# A three-helix minibinder on an Arthrobacter DUF4259 protein

The starting design was a 91-residue minibinder that set three helices against a DUF4259 domain-containing protein from Arthrobacter.

Target, possibly one domain of the full protein: MSIGRVADLEDAFPTLNITRAWGYLPFENDDAMDWLDTLDSGGAEAVREALSNAGAEYVAAPDGSIAIAAAEITSAAQGNPAVDLRDNAASWVAAHGAEIGPEDVELAVQAVTMVTGEDSELAELWDDAEEPEWRESLSDLSERLREALR

Starting binder: SEEEERYERILDRMLRRAVRRFYRDHGFRFTEDEVEYIFSKIFRLMILLMRRMNGGNPSSPELVDLLYILSRAMERELMLTYRRRRERERQ

The two are predicted to dock like this:
């Protein structure tokens, strides 16, 4: 074991570029908010792409966060918004929400299932942090999406 | 301490998952000594980073951020170890 090797690892993982979260809700993290900023000019296809990223064999945490944000937008487009939906998300729904159909809602349900499943980095992190409200918020989202399919 | 034992268990679970994923992706198995070395290094990094976080008492989102960083560090150390041993085995 080399003396100073932790310092080398610390240099590779500085406090710069740390993914930042400030809560467990879908938009309370940088990945979701950064994606939402890029959504501005995109239509429903951008939402579908974000939802499809949860289909990987192993879902990386940024892809999971983005998929959950897209699922919240999908729910809002179907008339079931989160109580605290972000203003720019609400603006997108007003402009593009009619482009969201039943197949997109089904894709969103599947995405939430994958992100809360066995092969999701985000689920691993929140479970290890012992914060059950994360899963509870996503159960609420899944329920709202399924309501839209009736 | 009890708190250190908790984080040791968290890191152990994380590293075991990372090793399993690495085997799935590369068909490569690490020795016990290699895994112990990486664990010790990551644990020391965790202690360093936690001292900078709310006096060593991170909130749940801060802990999630910390664990994410440590996961990336684990993947880096696994890859470096893999490359070194593959180079030696090639001759």
């Amino acid at each position: 074991m080399s003396i100073g090797r932790v310092a080398d690892l610390e240099d590779a993982f500085p406090t710069l570029n740390i993914t930042r979260a400030w809560g467990y809700l879908p938009f309370e993290n940088d990945d979701a908010m950064d994606w939402l900023d890029t959504l501005d000019s995109g239509g429903a296809e951008a939402v579908r792409e974000a939802l499809s990223n949860a289909g990987a064999e192993y879902v990386a945490a940024p892809d999971g966060s983005i998929a959950i944000a897209a699922a919240e937008i999908t729910s809002a487009a179907q008339g079931n918004p989160a109580v605290d939906l972000r203003d720019n998300a609400a603006s997108w729904v007003a402009a593009h929400g009619a482009e969201i159909g039943p197949e997109d809602v089904e894709l969103a349900v599947q995405a939430v299932t994958m992100v809360t499943g066995e092969d999701s980095e985000l689920a691993e992190l929140w479970d290890d942090a012992e914060e059950p409200e994360w899963r509870e918020s996503l159960s609420d989202l899944s329920e709202r999406l399924r309501e839209a399919l009736r | 301490s009890e708190e250190e034992e908790r984080y040791e268990r968290i890191l152990d679970r994380m590293l075991r998952r990372a090793v399993r994923r690495f085997y799935r992706d590369h068909g490569f198995r690490f020795t016990e000594d290699e895994v112990e070395y990486i664990f010790s290094k990551i644990f020391r990094l965790m202690i360093l980073l936690m001292r900078r976080m709310n006096g060593g008492n991170p909130s749940s989102p801060e802990l999630v951020d910390l664990l994410y960083i440590l996961s990336r560090a684990m993947e880096r150390e696994l890859m470096l170890t893999y490359r070194r041993r593959r180079e030696r085995e090639r001759q």

Helix 1 of the binder presented arginines to the target's acidic E124, D128 and E130. Helix 2 lay against the target's V6, L9 and E10. Helix 3 ran between them, from the target's W22, W126 and E131 to its L9 and F13. Every structure and every effect on binding described here came from computational prediction, not from measurement. Each step made one binder substitution in the current lead, the best design up to that point.

## The middle of helix 3

What A73S did to predicted binding was weaken it. Alanine had rested against the target's L9 and F13, whereas serine held no lasting contact. The binder's L45 also lost L9, and its R76 lost both residues. A hydroxyl probably suited this nonpolar patch poorly.

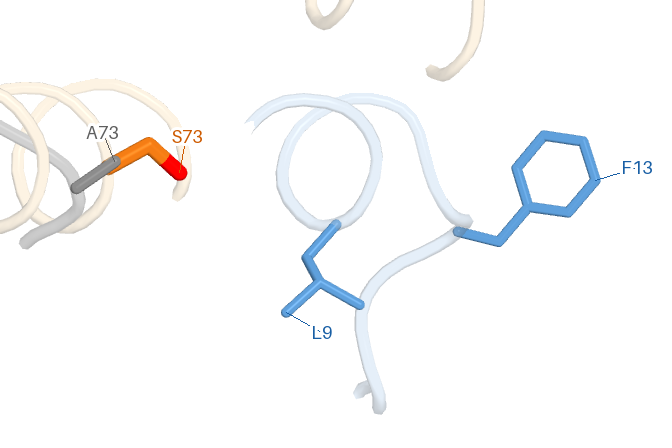
A73S beside target L9 and F13, with the old side chain in gray, the new one in orange and target residues in blue. Only one of the repeated predictions is pictured each time, with dashes for its possible hydrogen bonds; some don't hold up in repeat predictions, and the text doesn't count them.

L67N, when placed in the current lead, shifted predicted binding sharply for the worse. Leucine had leaned on the target's D128, and with asparagine the binder could not be placed reliably. Even beside an acid, this position may need nonpolar bulk, and asparagine is also a poorer helix former.

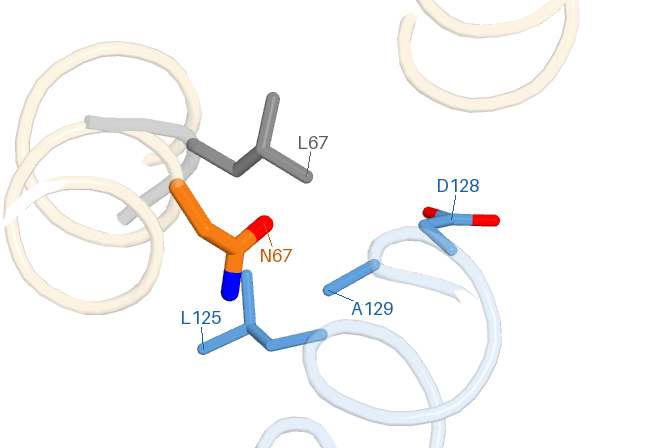
L67N laid onto the earlier pose, near target L125, D128 and A129.

The verdict on I69M was improved predicted binding. Isoleucine had sat against the target's F13 and I18. Methionine only grazed F13 and L16, and the binder's R76 lost L9 and F13, so the contacts did not explain the gain. A flexible, unbranched side chain may simply have fitted more easily. The I69M design became the current lead.

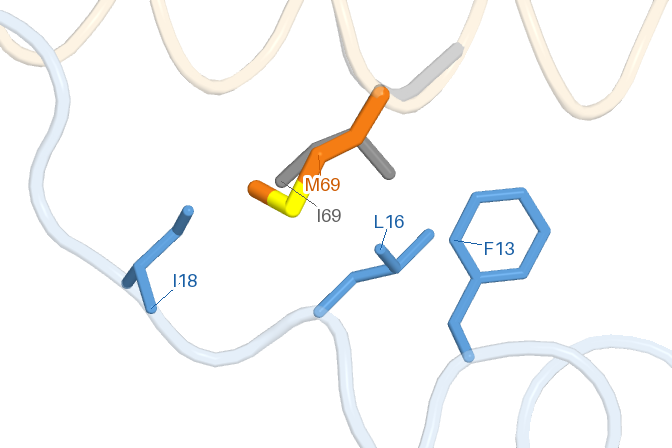
I69M among target F13, L16 and I18.

What R76I did to predicted binding was leave it about as it was. In the current lead this arginine had no persistent partner, and isoleucine merely brushed the target's L9. Little was lost or gained, and R76 stayed.

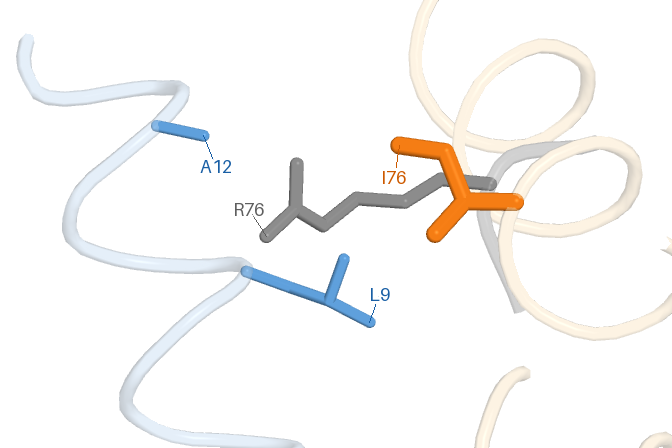
R76I near target L9 and A12.

## Helix 1 and the start of helix 3

R17G, introduced into the current lead, was predicted to weaken binding greatly. The helix 1 arginine had lain along the target's E124 and formed salt bridges with E124 and D128. Glycine kept none of this, and the binder adopted a different pose. Both the missing charge and glycine's tendency to loosen helices could have contributed.

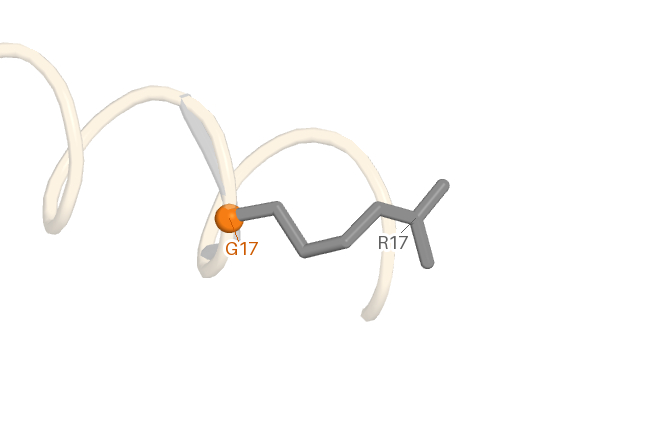
R17G, with the old binder laid onto the new pose and no target residue close enough to draw.

The verdict on P61N was a large fall in predicted binding. Near the start of helix 3, proline had nestled against the target's A21, W22, G23 and W126. The asparagine variant had no dependable pose. Proline suits a helix's first turn and fits well against aromatic rings, and a flexible amide probably replaced neither role.

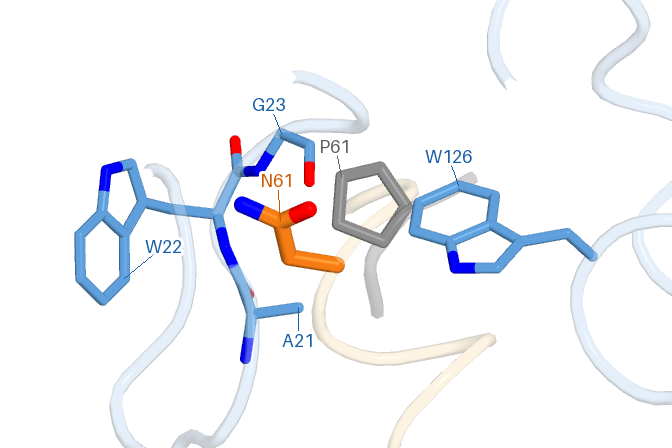
P61N laid onto the earlier pose, beside target A21, W22, G23 and W126.

What R6I did to predicted binding was weaken it severely. In the current lead, this helix 1 arginine only skimmed the target's E130, yet with isoleucine the binder's placement became uncertain. So light a contact hardly explained the loss, although longer-range attraction to the acidic surface may have mattered.

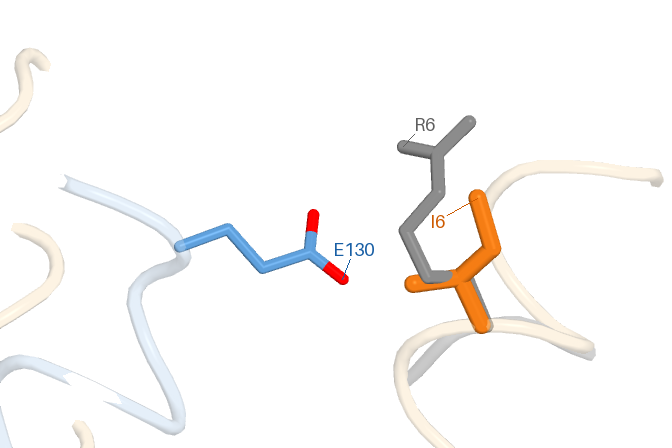
R6I laid onto the earlier pose, near target E130.

## Polar side chains along helix 3

D65L moved the current lead's predicted binding strongly in the unfavorable direction. Aspartate had hydrogen-bonded to the backbone of the target's R20 and A21, while leucine lay against L16 and W22 instead. The binder's P61 lost the target's W22, G23 and W126. New contacts from binder L45 and R52 to target E10, and from binder E62 to target I18, did not compensate. The backbone bonds had probably held this end of the helix in register.

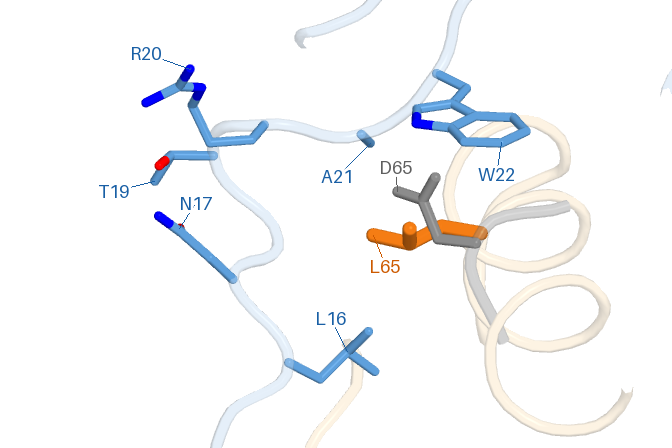
D65L beside target L16, R20, A21 and W22.

The verdict on R72Y was much reduced predicted binding. Arginine had formed a salt bridge with the target's E121, and tyrosine gave that up to rest on F13. The binder's R52 gained a salt bridge with target E10, but the design still fared poorly.

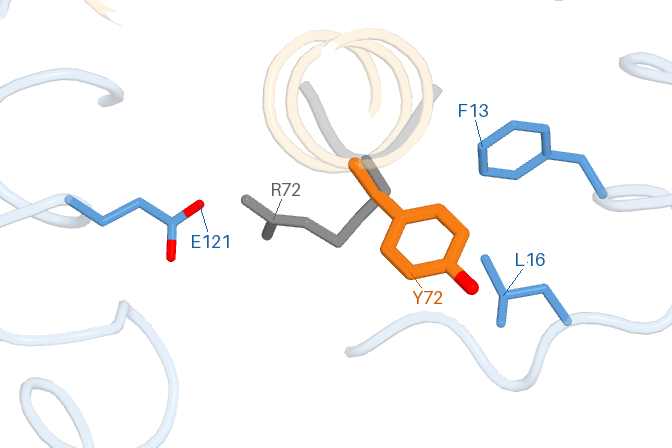
R72Y with target F13, L16 and E121.

What R72L did to predicted binding was leave it roughly unchanged. Leucine also traded the salt bridge with target E121 for contact with F13, so losing that bridge could not alone explain the tyrosine result. More likely, the site accommodated a flexible or smaller side chain but not a rigid phenol ring. R72 was retained.

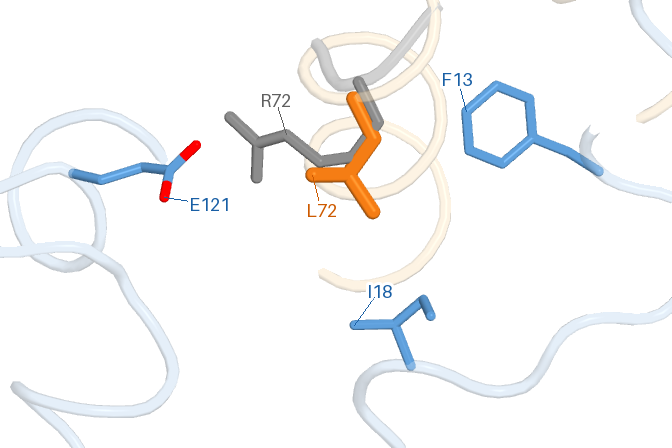
R72L with target F13, I18 and E121.

S60Y, placed in the current lead, greatly lowered predicted binding. At the start of helix 3, serine had hydrogen-bonded to the target's E131, whereas tyrosine touched it without that bond. Binder L48 gained target V6 and binder L67 gained target A129, but binder I10 lost target D128. A small hydroxyl seemed to fit where a large ring disturbed the seating.

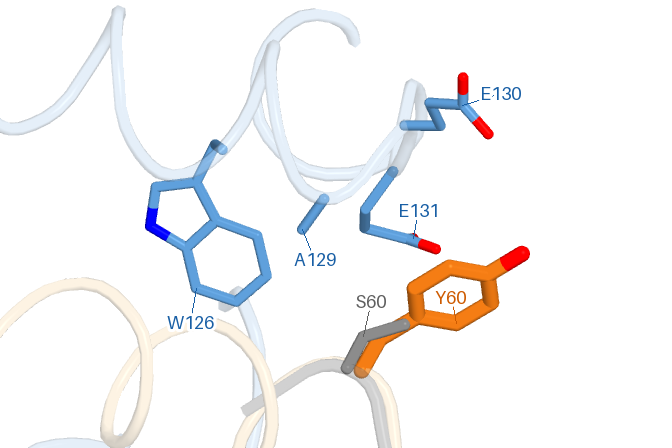
S60Y near target W126, A129, E130 and E131.

## Helix 2 and the target's N-terminal helix

The verdict on K41L was reduced predicted binding. Lysine had touched the target's L9, and leucine touched both R5 and L9. Salt bridges also appeared from binder R52 to target E10 and from binder E77 to target R5. These additions did not explain the decline, though removing a positive charge near an acidic target may have played a part.

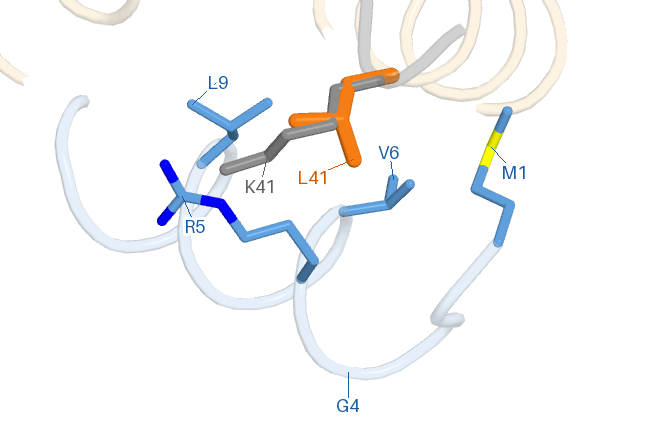
K41L near target R5, V6 and L9.

What L48D did to predicted binding was weaken it greatly. Leucine had lain against the target's E10, while aspartate only just reached V6. A new hydrogen bond from binder R6 to the backbone of target A129 did not make up for it. Aspartate probably both removed useful nonpolar surface and was repelled by E10.

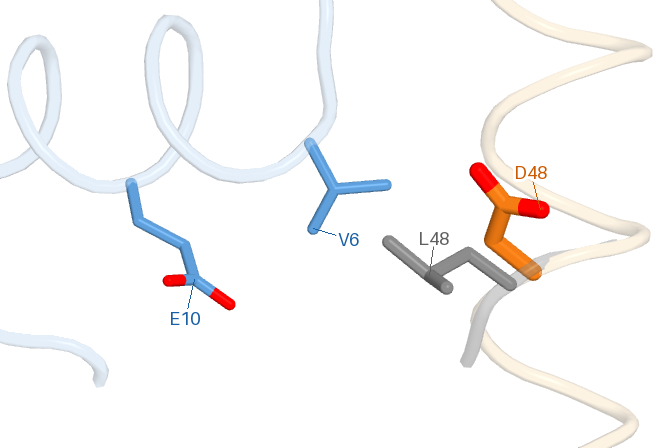
L48D with target V6 and E10.

L48Y, when placed in the current lead, left predicted binding about where it was. Tyrosine kept the contact with target E10, hydrogen-bonded to it and reached V6, while the pose shifted. Together with the aspartate result, this suggested that the position accepts a large, uncharged side chain. With no clear gain, L48 remained.

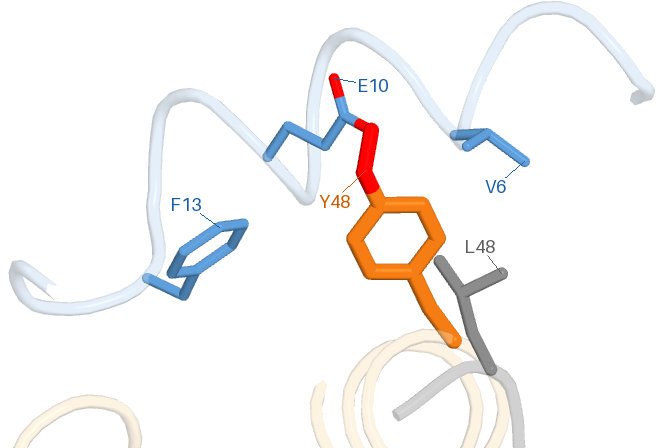
L48Y with target V6, E10 and F13.

## Helices 1 and 3 around the target's acidic stretch

The verdict on L63E was a steep drop in predicted binding. This helix 3 leucine had covered the target's A129, and the glutamate variant found no reliable placement. A carboxylate would be poorly matched both to that methyl group and to the neighboring target acid D128.

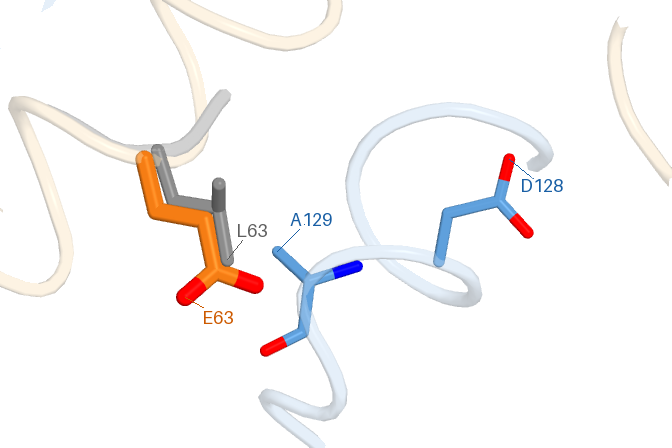
L63E laid onto the earlier pose, near target D128 and A129.

What R24W did to predicted binding was weaken it drastically. The helix 1 arginine had made only glancing contact with the target's Y58 and D119, but with tryptophan no trustworthy pose emerged. The contacts said little about why. Lost positive charge and added bulk were both plausible causes.

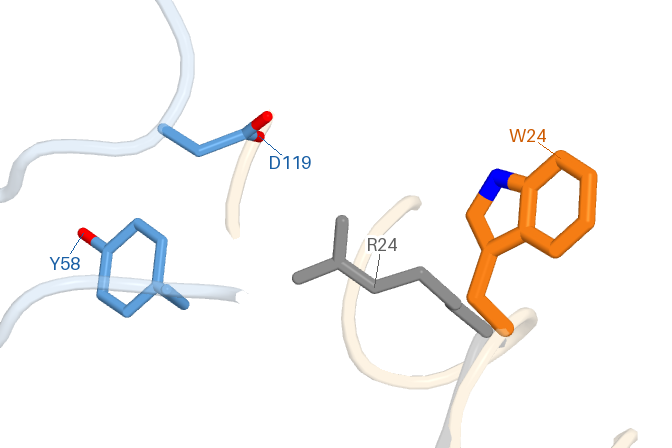
R24W laid onto the earlier pose, near target Y58 and D119.

R88P, made in the current lead, shifted predicted binding unfavorably. Neither residue, near the far end of helix 3, held on to the target. Binder M69 settled against target L16, and binder E75 was no longer close to the like charge of target E121. Neither change accounted for a loss, which may instead have come from proline disrupting the helix.

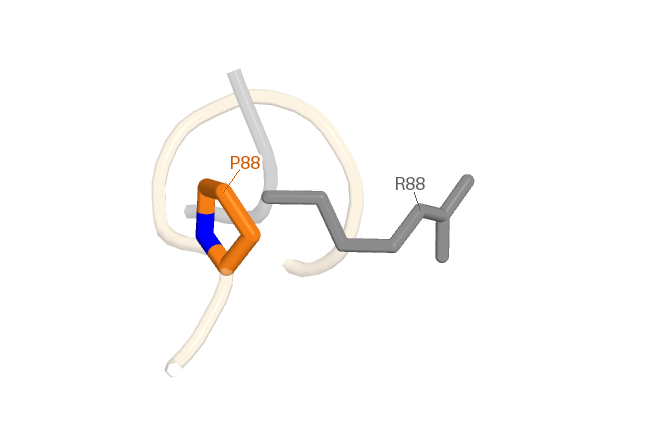
R88P, with the old binder laid onto the new pose and no target residue near enough to show.

The verdict on S71N was improved predicted binding. This helix 3 serine had scarcely reached the target's E121, whereas asparagine hydrogen-bonded to it. The longer side chain apparently brought a donor within range of the carboxylate. S71N was carried forward alongside I69M.

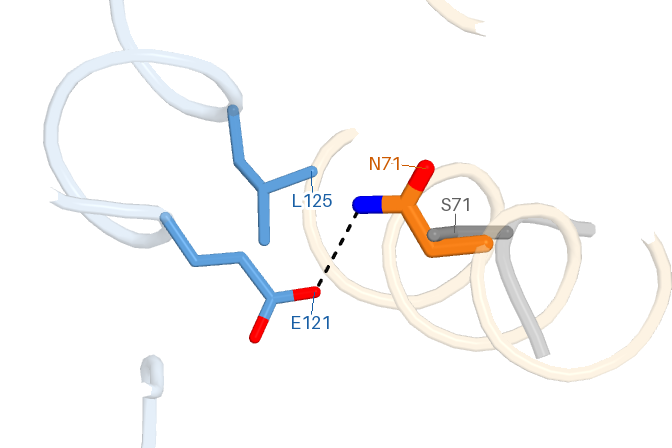
S71N beside target E121 and L125.

## The assembled interface

The best design overall carried I69M and S71N. It was predicted to bind far better than the starting design, with a confidently modelled interface.

Final binder: SEEEERYERILDRMLRRAVRRFYRDHGFRFTEDEVEYIFSKIFRLMILLMRRMNGGNPSSPELVDLLYMLNRAMERELMLTYRRRRERERQ

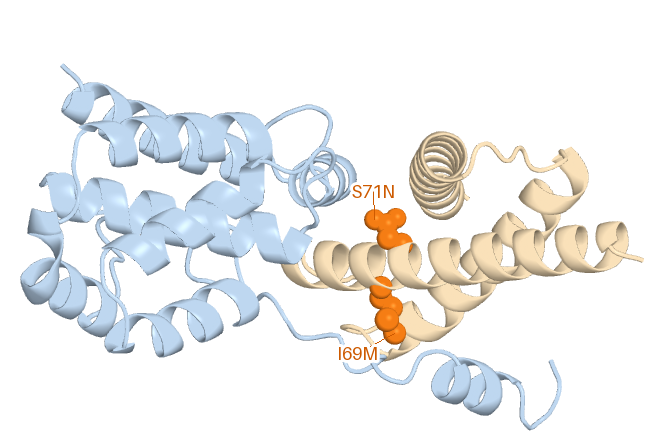
The whole final complex, with the target in pale blue, the binder in pale orange and the side chains that differ from the start as orange spheres.

## What the target wants from a binder

The predictions favored a largely nonpolar face on helix 3. Binder P61 sat against the target's W22 and W126, L63 and L67 covered its A129 and D128, and A73 met its F13. Polar replacements fared worse at each. Methionine was preferred to isoleucine at binder position 69, where it finally lay against target T15, L16 and I18. Binder V64 and Y68 also lined this face but were never varied.

Along the same helix, the predictions favored compact hydrogen-bonding side chains: S60 for the target's E131, D65 for its backbone at A21, and N71 for its E121. Position 72 accepted arginine or leucine, and position 76 arginine or isoleucine.

On helix 1, they favored keeping arginines toward the target's acids, at R17 with its salt bridges and also at the lightly touching R6 and R24. Binder R13 and R21 formed salt bridges too, but went untested. On helix 2, position 48 suited leucine or tyrosine, and position 41 did better with lysine than with leucine.

The changes to avoid, by these predictions, were acids at binder positions 48 and 63, tyrosine at 60 or 72, leucine in place of D65, loss of the tested helix 1 arginines, and proline late in helix 3. New contacts alone were a poor guide, since several variants gained them and were still predicted to bind less well.